Interviewer: The target is a cupin type-2 domain-containing protein: MKTYMETSFGSLEPLLEHEGKLVAELATFHKEGRSHTHDDWEICYVIKGEGIIISGENKHGVKEGSVVLIPPKTGHWMIQSGDKELKILLVYSKNR

The starting nanobody, numbered sequentially like the target, is: QVQLQESGGGLVQAGGSLRLSCAASRSVSRFSSMNWYRQPPGMQRELVATILKNGRTIYADSVKGRFTISRDRARNTVYLQMNSLKPEDTGVYYCNAFYSNVDAGEEDDYWGQGTQVTVSS

Co-folded model of the target and the binder:
Amino acid sequence: MKTYMETSFGSLEPLLEHEGKLVAELATFHKEGRSHTHDDWEICYVIKGEGIIISGENKHGVKEGSVVLIPPKTGHWMIQSGDKELKILLVYSKNR
Amino acid sequence: QVQLQESGGGLVQAGGSLRLSCAASRSVSRFSSMNWYRQPPGMQRELVATILKNGRTIYADSVKGRFTISRDRARNTVYLQMNSLKPEDTGVYYCNAFYSNVDAGEEDDYWGQGTQVTVSS
Repeated sequence: MKTYMETSFGSLEPLLEHEGKLVAELATFHKEGRSHTHDDWEICYVIKGEGIIISGENKHGVKEGSVVLIPPKTGHWMIQSGDKELKILLVYSKNR
Repeated sequence: QVQLQESGGGLVQAGGSLRLSCAASRSVSRFSSMNWYRQPPGMQRELVATILKNGRTIYADSVKGRFTISRDRARNTVYLQMNSLKPEDTGVYYCNAFYSNVDAGEEDDYWGQGTQVTVSS
């Protein structure tokens, strides 16, 4: 059973697993995000709010409807700004 | 049209401290974020610390608790206070200013020239 999880920045809600691997989740940010790195491509679709996504040296101002692609093994920060929560659909894709 | 000038780098013993400064040619309050990056020898540049327009700060895990980013709006300067320095902190440190207006589709990304920090064991 997929489980909503409280985090230091807000929450994570797994949406889809395939062959034991997480494919999609919802991330909600009420506070600063953290830099993370992983082996998959990460597609970020902003559902609600606004902020900044920093991926290595690349920076993106984002709002509802924004799409950002994060390459494998790239540190990234997801930063909530303004007064509203930032909600992002994260989709993880193998590039092989 | 934004110029950034870093200063304050140098040679320091492990365990020591340095404060880096980044003087901006325009108000530091207008940028969406001001960032410090570092480039260790033979490696890619990595993000170290961020200060947002609203004053919130974010740090890489490797420097959290040791480094502090701050801003002086009156002097148009951003600082990186680096305490408890380790040889692994050695590298060229770059100041970076990012501006974004998502409603207008505008983004600007400005880099300083860098300042060398060397931490000896």

Designer: Every structure and binding outcome here is computed, not measured.

Interviewer: In what direction, if any, would D103F move predicted binding?

Designer: Upward. The binder's D103, in CDR3, forms a salt bridge with target K63, whereas F103 packs against both K63 and E50. Charged side chains have hydrocarbon stems, and covering these may be worth more than an exposed ion pair. This becomes the parent sequence.

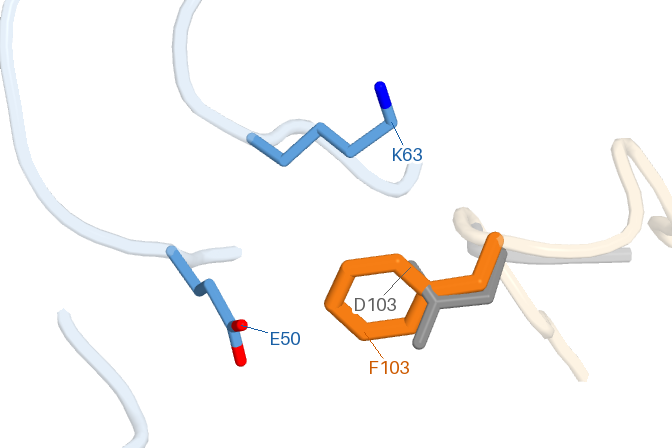
D103F beside target E50 and K63, with the old side chain gray, the new one orange and target residues blue. Here and below, any dashes link polar atoms that lie close in one sampled model; the text follows the consensus of the predictions, so the two can differ.

Interviewer: Any predicted binding penalty from Y59L, N96W and D109E together?

Designer: Yes, a large one, with no reliable pose. The binder's Y59 only grazes target W77, but N96 hydrogen-bonds to target K59 and D109 forms a salt bridge with it. Added bulk and length may disturb that arrangement, though no single replacement can be blamed.

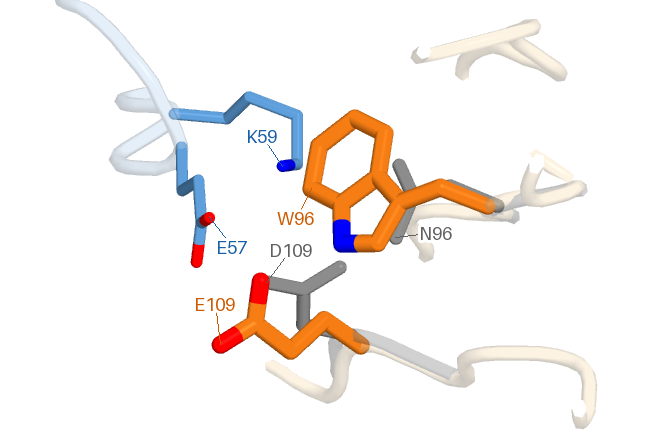
D109E and N96W near target E57 and K59, overlaid on the parent's pose.

Interviewer: Is predicted binding preserved in the F98N variant?

Designer: No, it's sharply reduced, and the pose becomes uncertain. In CDR3, F98 lies against target K59 and H60. A small, polar asparagine probably cannot replace the ring's broad packing surface.

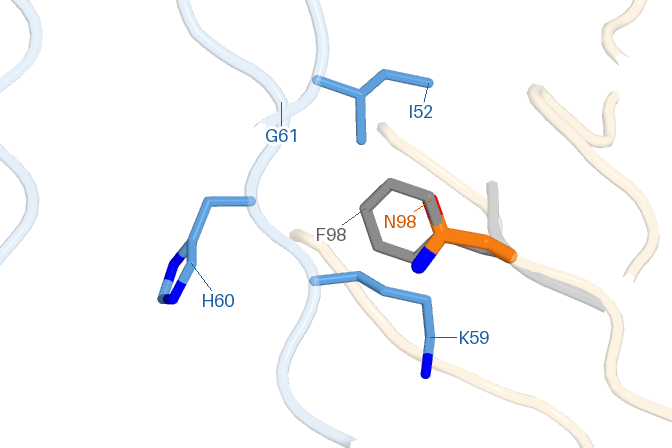
F98N near target I52, K59, H60 and G61, overlaid on the parent's pose.

Interviewer: Which way would R56K, Y59F, F98H and F103L move modelled binding?

Designer: Downward, and the binder sits differently. Position 56 loses its hydrogen bonds to target Q80, position 98 loses its packing, and position 59 makes no lasting contact. L103 leaves target E50 and K63 for L22, H38, D40 and Y92, with backbone hydrogen bonds to H36 and H38. These new contacts apparently don't make up for the old.

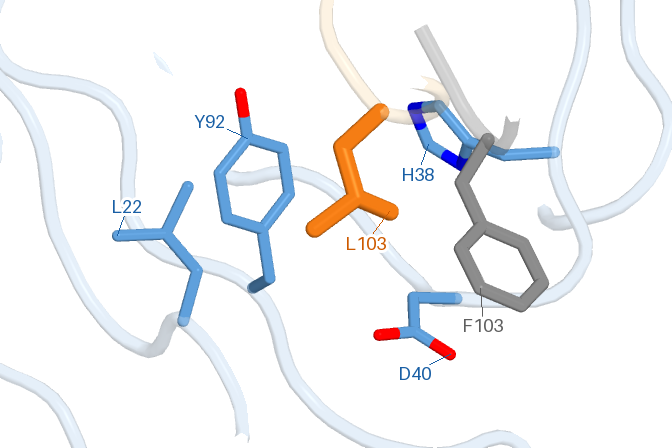
F103L near target L22, H38, D40 and Y92, with the old binder overlaid on the new pose.

Interviewer: Is a binding penalty expected from L52F, I58L, N96Y and F98W?

Designer: Yes, a heavy one, leaving no dependable pose. In CDR2, L52 packs against target I79, and I58 against E32, W77 and I79. In CDR3, N96 and F98 both meet target K59. Three side chains grow at once, so crowding is plausible.

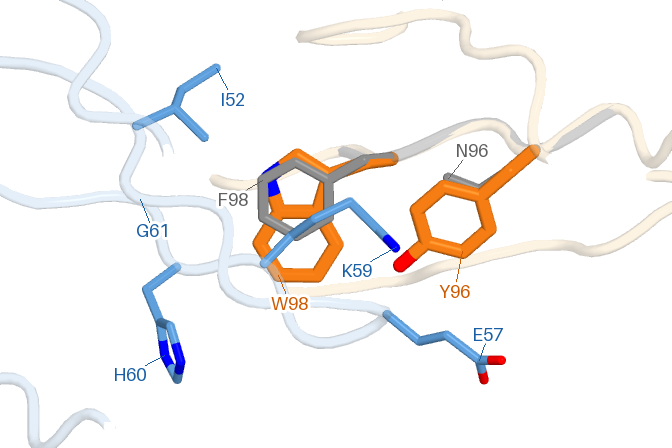
F98W and N96Y near target I52, K59 and H60, overlaid on the parent's pose.

Interviewer: Does predicted binding survive L52H alone?

Designer: No, it falls steeply, and no clear pose emerges. The binder's L52 makes a nonpolar contact with target I79. Histidine is more polar and differently shaped, and in this parent sequence it may find nothing to compensate.

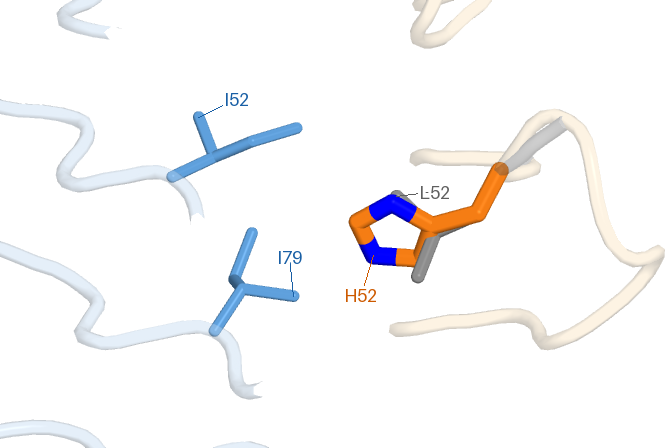
L52H near target I52 and I79, overlaid on the parent's pose.

Interviewer: Where would L52F, R56K, E107R and D109G take predicted binding?

Designer: Far downward, without a trustworthy pose. Besides altering the contacts with target I79 and Q80, this replaces E107, which hydrogen-bonds to the target's G61 backbone, and removes D109's salt bridge to target K59. Making CDR3 more positive beside a lysine could contribute.

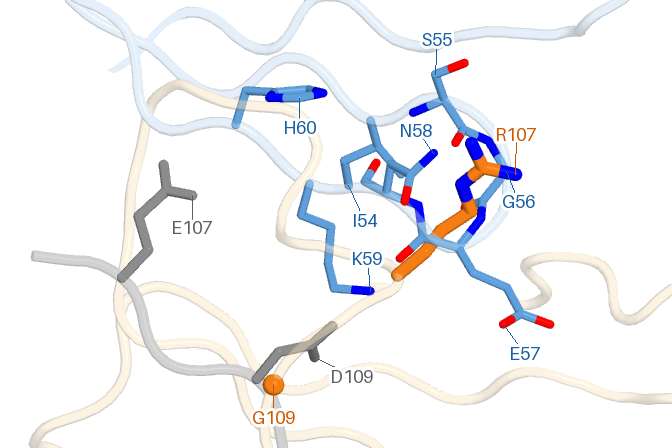
E107R and D109G near target E57, K59 and H60, overlaid on the parent's pose.

Interviewer: Any modelled penalty from R56K by itself?

Designer: Yes, a clear one, and the pose is uncertain. The binder's R56 hydrogen-bonds to target Q80, including its backbone. Lysine keeps the charge but lacks arginine's flat, branched set of donors, so geometry seems to matter here.

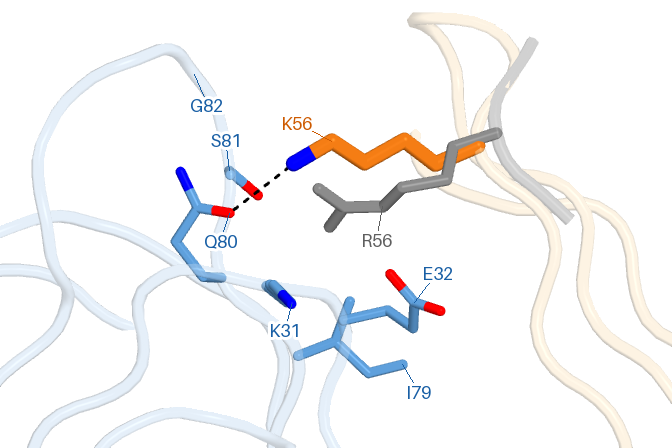
R56K near target K31, E32, I79 and Q80.

Interviewer: Is predicted binding preserved with I58L, S100T and V102P?

Designer: Preserved and improved. L58 keeps isoleucine's contacts with target E32, W77 and I79, and P102 keeps valine's with G61, V62 and K63. T100 now packs against target G61, which serine only brushed. The extra methyl may fill space and proline may stiffen CDR3, but their shares can't be separated. All three join the parent sequence.

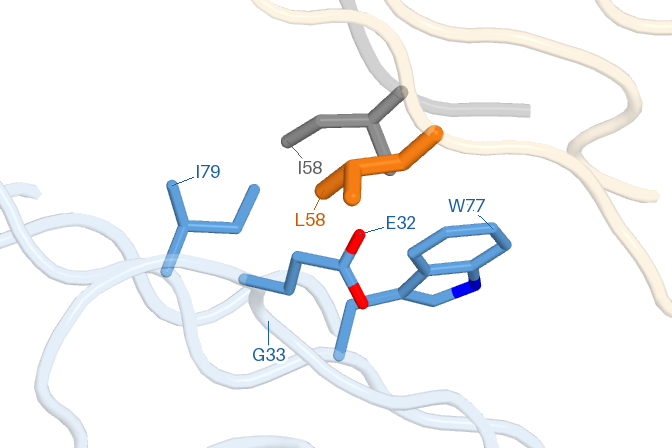
I58L beside target E32, G33, W77 and I79.

Interviewer: In what direction would S32Q, R56S, L58F and F98Y move predicted binding?

Designer: Steeply downward, with no settled pose. The binder's S32 hardly reaches target I52, but the others contribute packing: R56 against K31 and E32, L58 around W77, and F98 against I52, K59 and H60. Serine removes a positive charge near target K31, yet any relief is evidently outweighed.

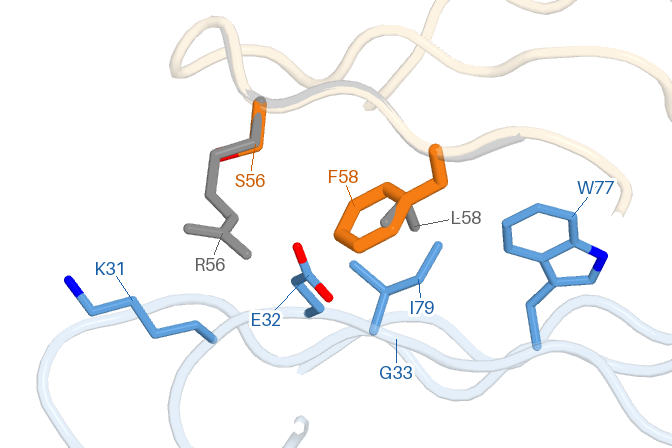
L58F and R56S near target K31, E32, W77 and I79, overlaid on the parent's pose.

Interviewer: Do F98L, P102F, F103Y and E107L carry a predicted penalty?

Designer: Yes, a large one, and the pose changes. L98 still meets target I52 and K59, but trades H60 for G61. F102 shifts to K63 and G65, making a backbone hydrogen bond with V67, which Y103 merely skims. L107 loses the bond to G61. CDR3 seems to slip from its place along the target strand.

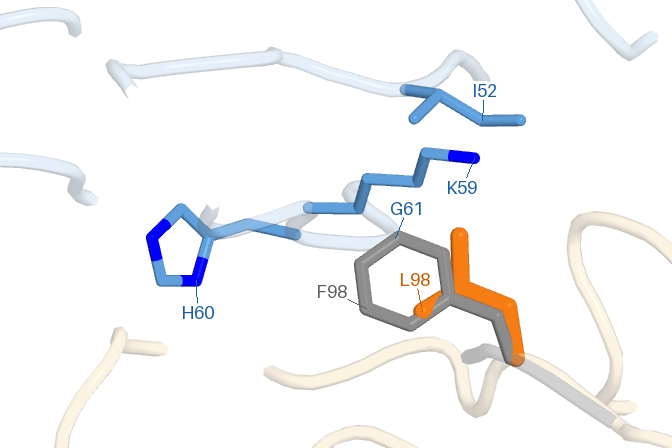
F98L near target I52, K59, H60 and G61, with the old binder overlaid on the new pose.

Interviewer: Is binding expected to hold with S32N, T50D, Y59R and F98Y?

Designer: No, it's greatly reduced, with no credible pose. The binder's S32, T50 and Y59 have little or no target contact, while F98 packs against I52, K59 and H60. Tyrosine's hydroxyl may fit poorly there, or the new charges may disrupt CDR2; the contacts can't settle it.

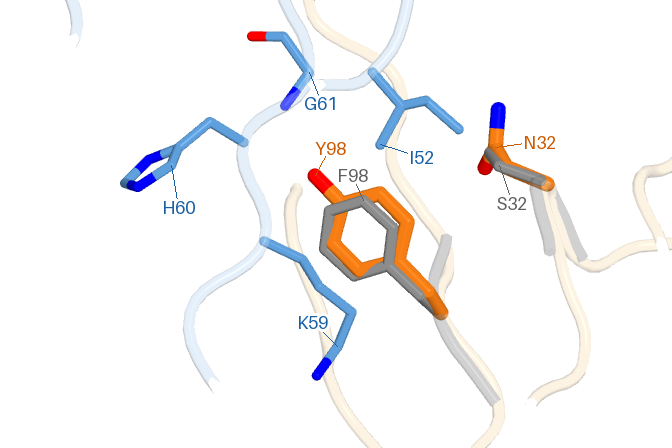
F98Y and S32N near target I52, K59 and H60, overlaid on the parent's pose.

Interviewer: How would N35Y, L58N, Y59M and F103E shift modelled binding?

Designer: Far downward, and the pose is unresolved. The binder's N35 and Y59 touch the target only lightly. However, L58N puts a polar group by target W77 and I79, and F103E swaps a packing ring for an acid near target E50. Either could be costly.

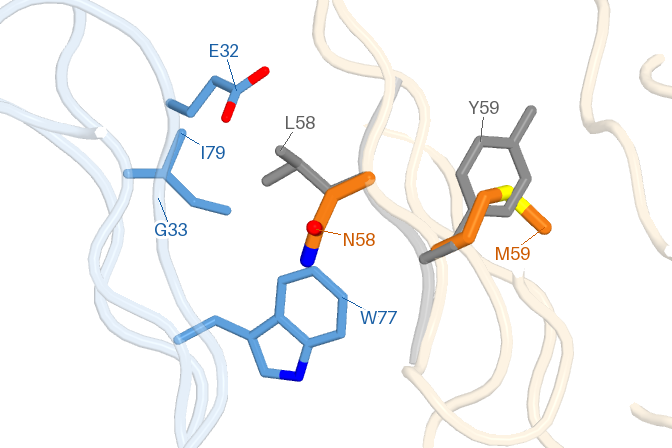
L58N and Y59M near target E32, W77 and I79, overlaid on the parent's pose.

Interviewer: Any predicted binding penalty from S33L?

Designer: None; it's a bonus. In CDR1, S33 has no stable target contact, while leucine reaches target I52. That hydrophobic packing apparently outweighs a lost hydrogen bond between binder Y37 and target K59. L33 enters the parent sequence.

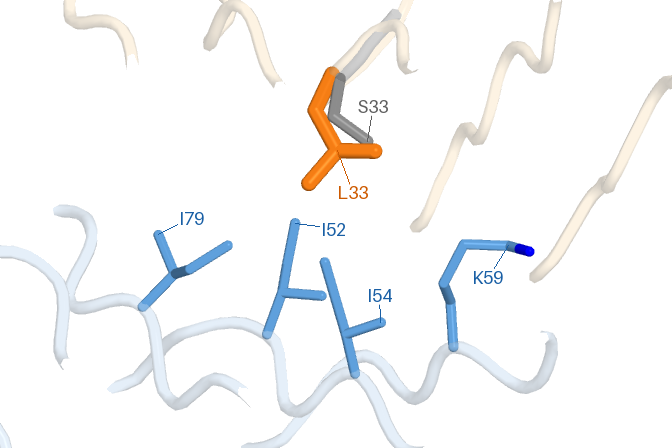
S33L near target I52, I54, K59 and I79.

Interviewer: Is predicted binding preserved with R30E, T50L, L52H and N54S?

Designer: Preserved and improved, so all four are carried forward. Positions 30 and 54 have no steady contact before or after. L50 packs against target W77, as threonine does in the parent sequence. H52 keeps the contact with target I79 and adds packing and a hydrogen bond with S81.

Elsewhere, binder L33 gains target I54, L58 trades E32 for R34, and R56 exchanges a salt bridge with E32 for a hydrogen bond to the K31 backbone. Binder K64 also no longer sits near the like-charged target R34. Since L52H alone hurts an earlier parent's prediction, histidine's value probably depends on its neighbours.

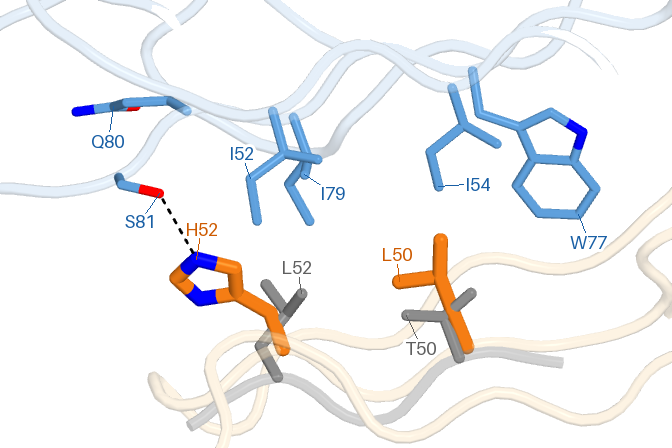
L52H and T50L near target W77, I79 and S81.

Interviewer: In what direction, if any, would Y59K move predicted binding?

Designer: No direction; it stays about the same. Tyrosine and lysine both just brush target S35 and W77, suggesting that this binder position contributes little. The parent sequence keeps Y59.

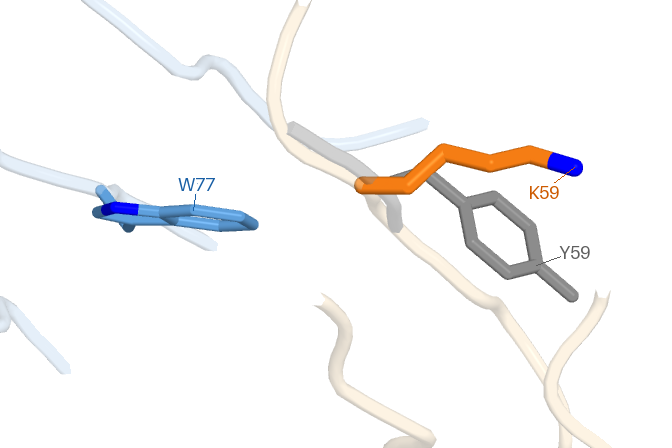
Y59K near target W77.

Interviewer: Any expected penalty from L33E, L58V, Y59L and T100S?

Designer: Yes, a severe one, with no convincing pose. L33E brings a charge to target I52 and I54. L58V shortens a side chain packed against G33, R34 and W77, and T100S removes a methyl near I52 and G61, while position 59 is peripheral. Lost nonpolar packing is a likely cause.

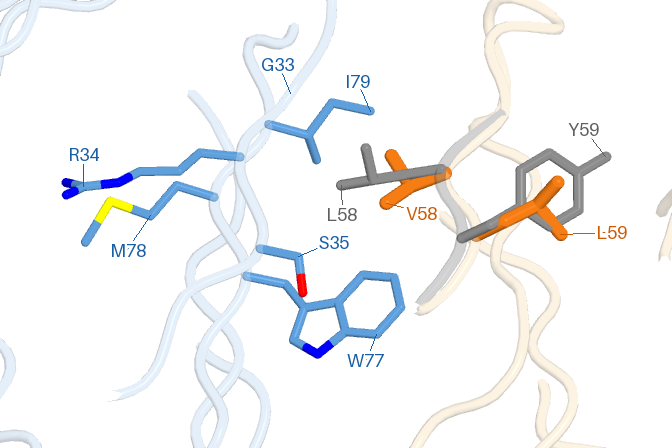
L58V and Y59L near target G33, R34, S35 and W77, overlaid on the parent's pose.

Interviewer: Which design comes out best overall?

Designer: The one carrying R30E, S33L, T50L, L52H, N54S, I58L, S100T, V102P and D103F. Its predicted binding is far better than the start's, and its modelled interface is confident: QVQLQESGGGLVQAGGSLRLSCAASRSVSEFSLMNWYRQPPGMQRELVALIHKSGRTLYADSVKGRFTISRDRARNTVYLQMNSLKPEDTGVYYCNAFYTNPFAGEEDDYWGQGTQVTVSS

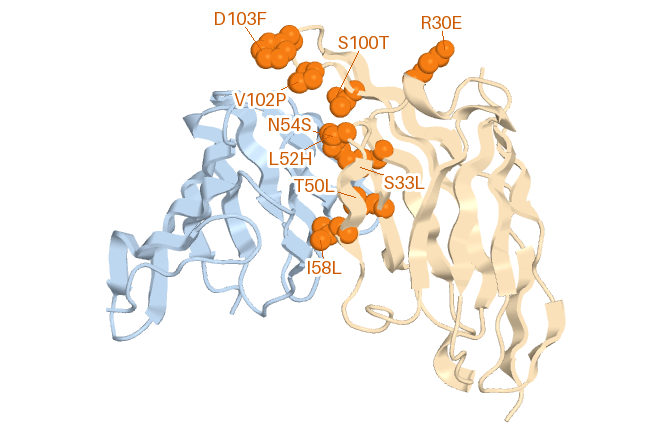
The final complex, with the target pale blue, the binder pale orange and side chains that differ from the start as orange spheres.

Interviewer: What does this target want from a binder?

Designer: The predictions favor nonpolar cover for target I52, I54 and W77, supplied by binder leucines 33, 47, 50 and 58. Along the target strand from K59 to K63, they favor phenylalanines at binder positions 98 and 103, with compact T100 and P102 between. Every variant replacing F98 fares worse, though only asparagine appears alone.

Polar contacts surround that packing. Binder N96 and D109 hold target K59, E107 and Y37 bond to the backbones of G61 and G56, and R45 pairs with E57. Arginine is favored over lysine at binder position 56, where it reaches the K31 and Q80 backbones. H52 suits target I79 and S81, but only in the later sequence context.

The predictions argue against shrinking the main packing residues or making them charged, and against combinations that crowd or remove the partners of target K59. Binder position 59 looks tolerant, at least of lysine.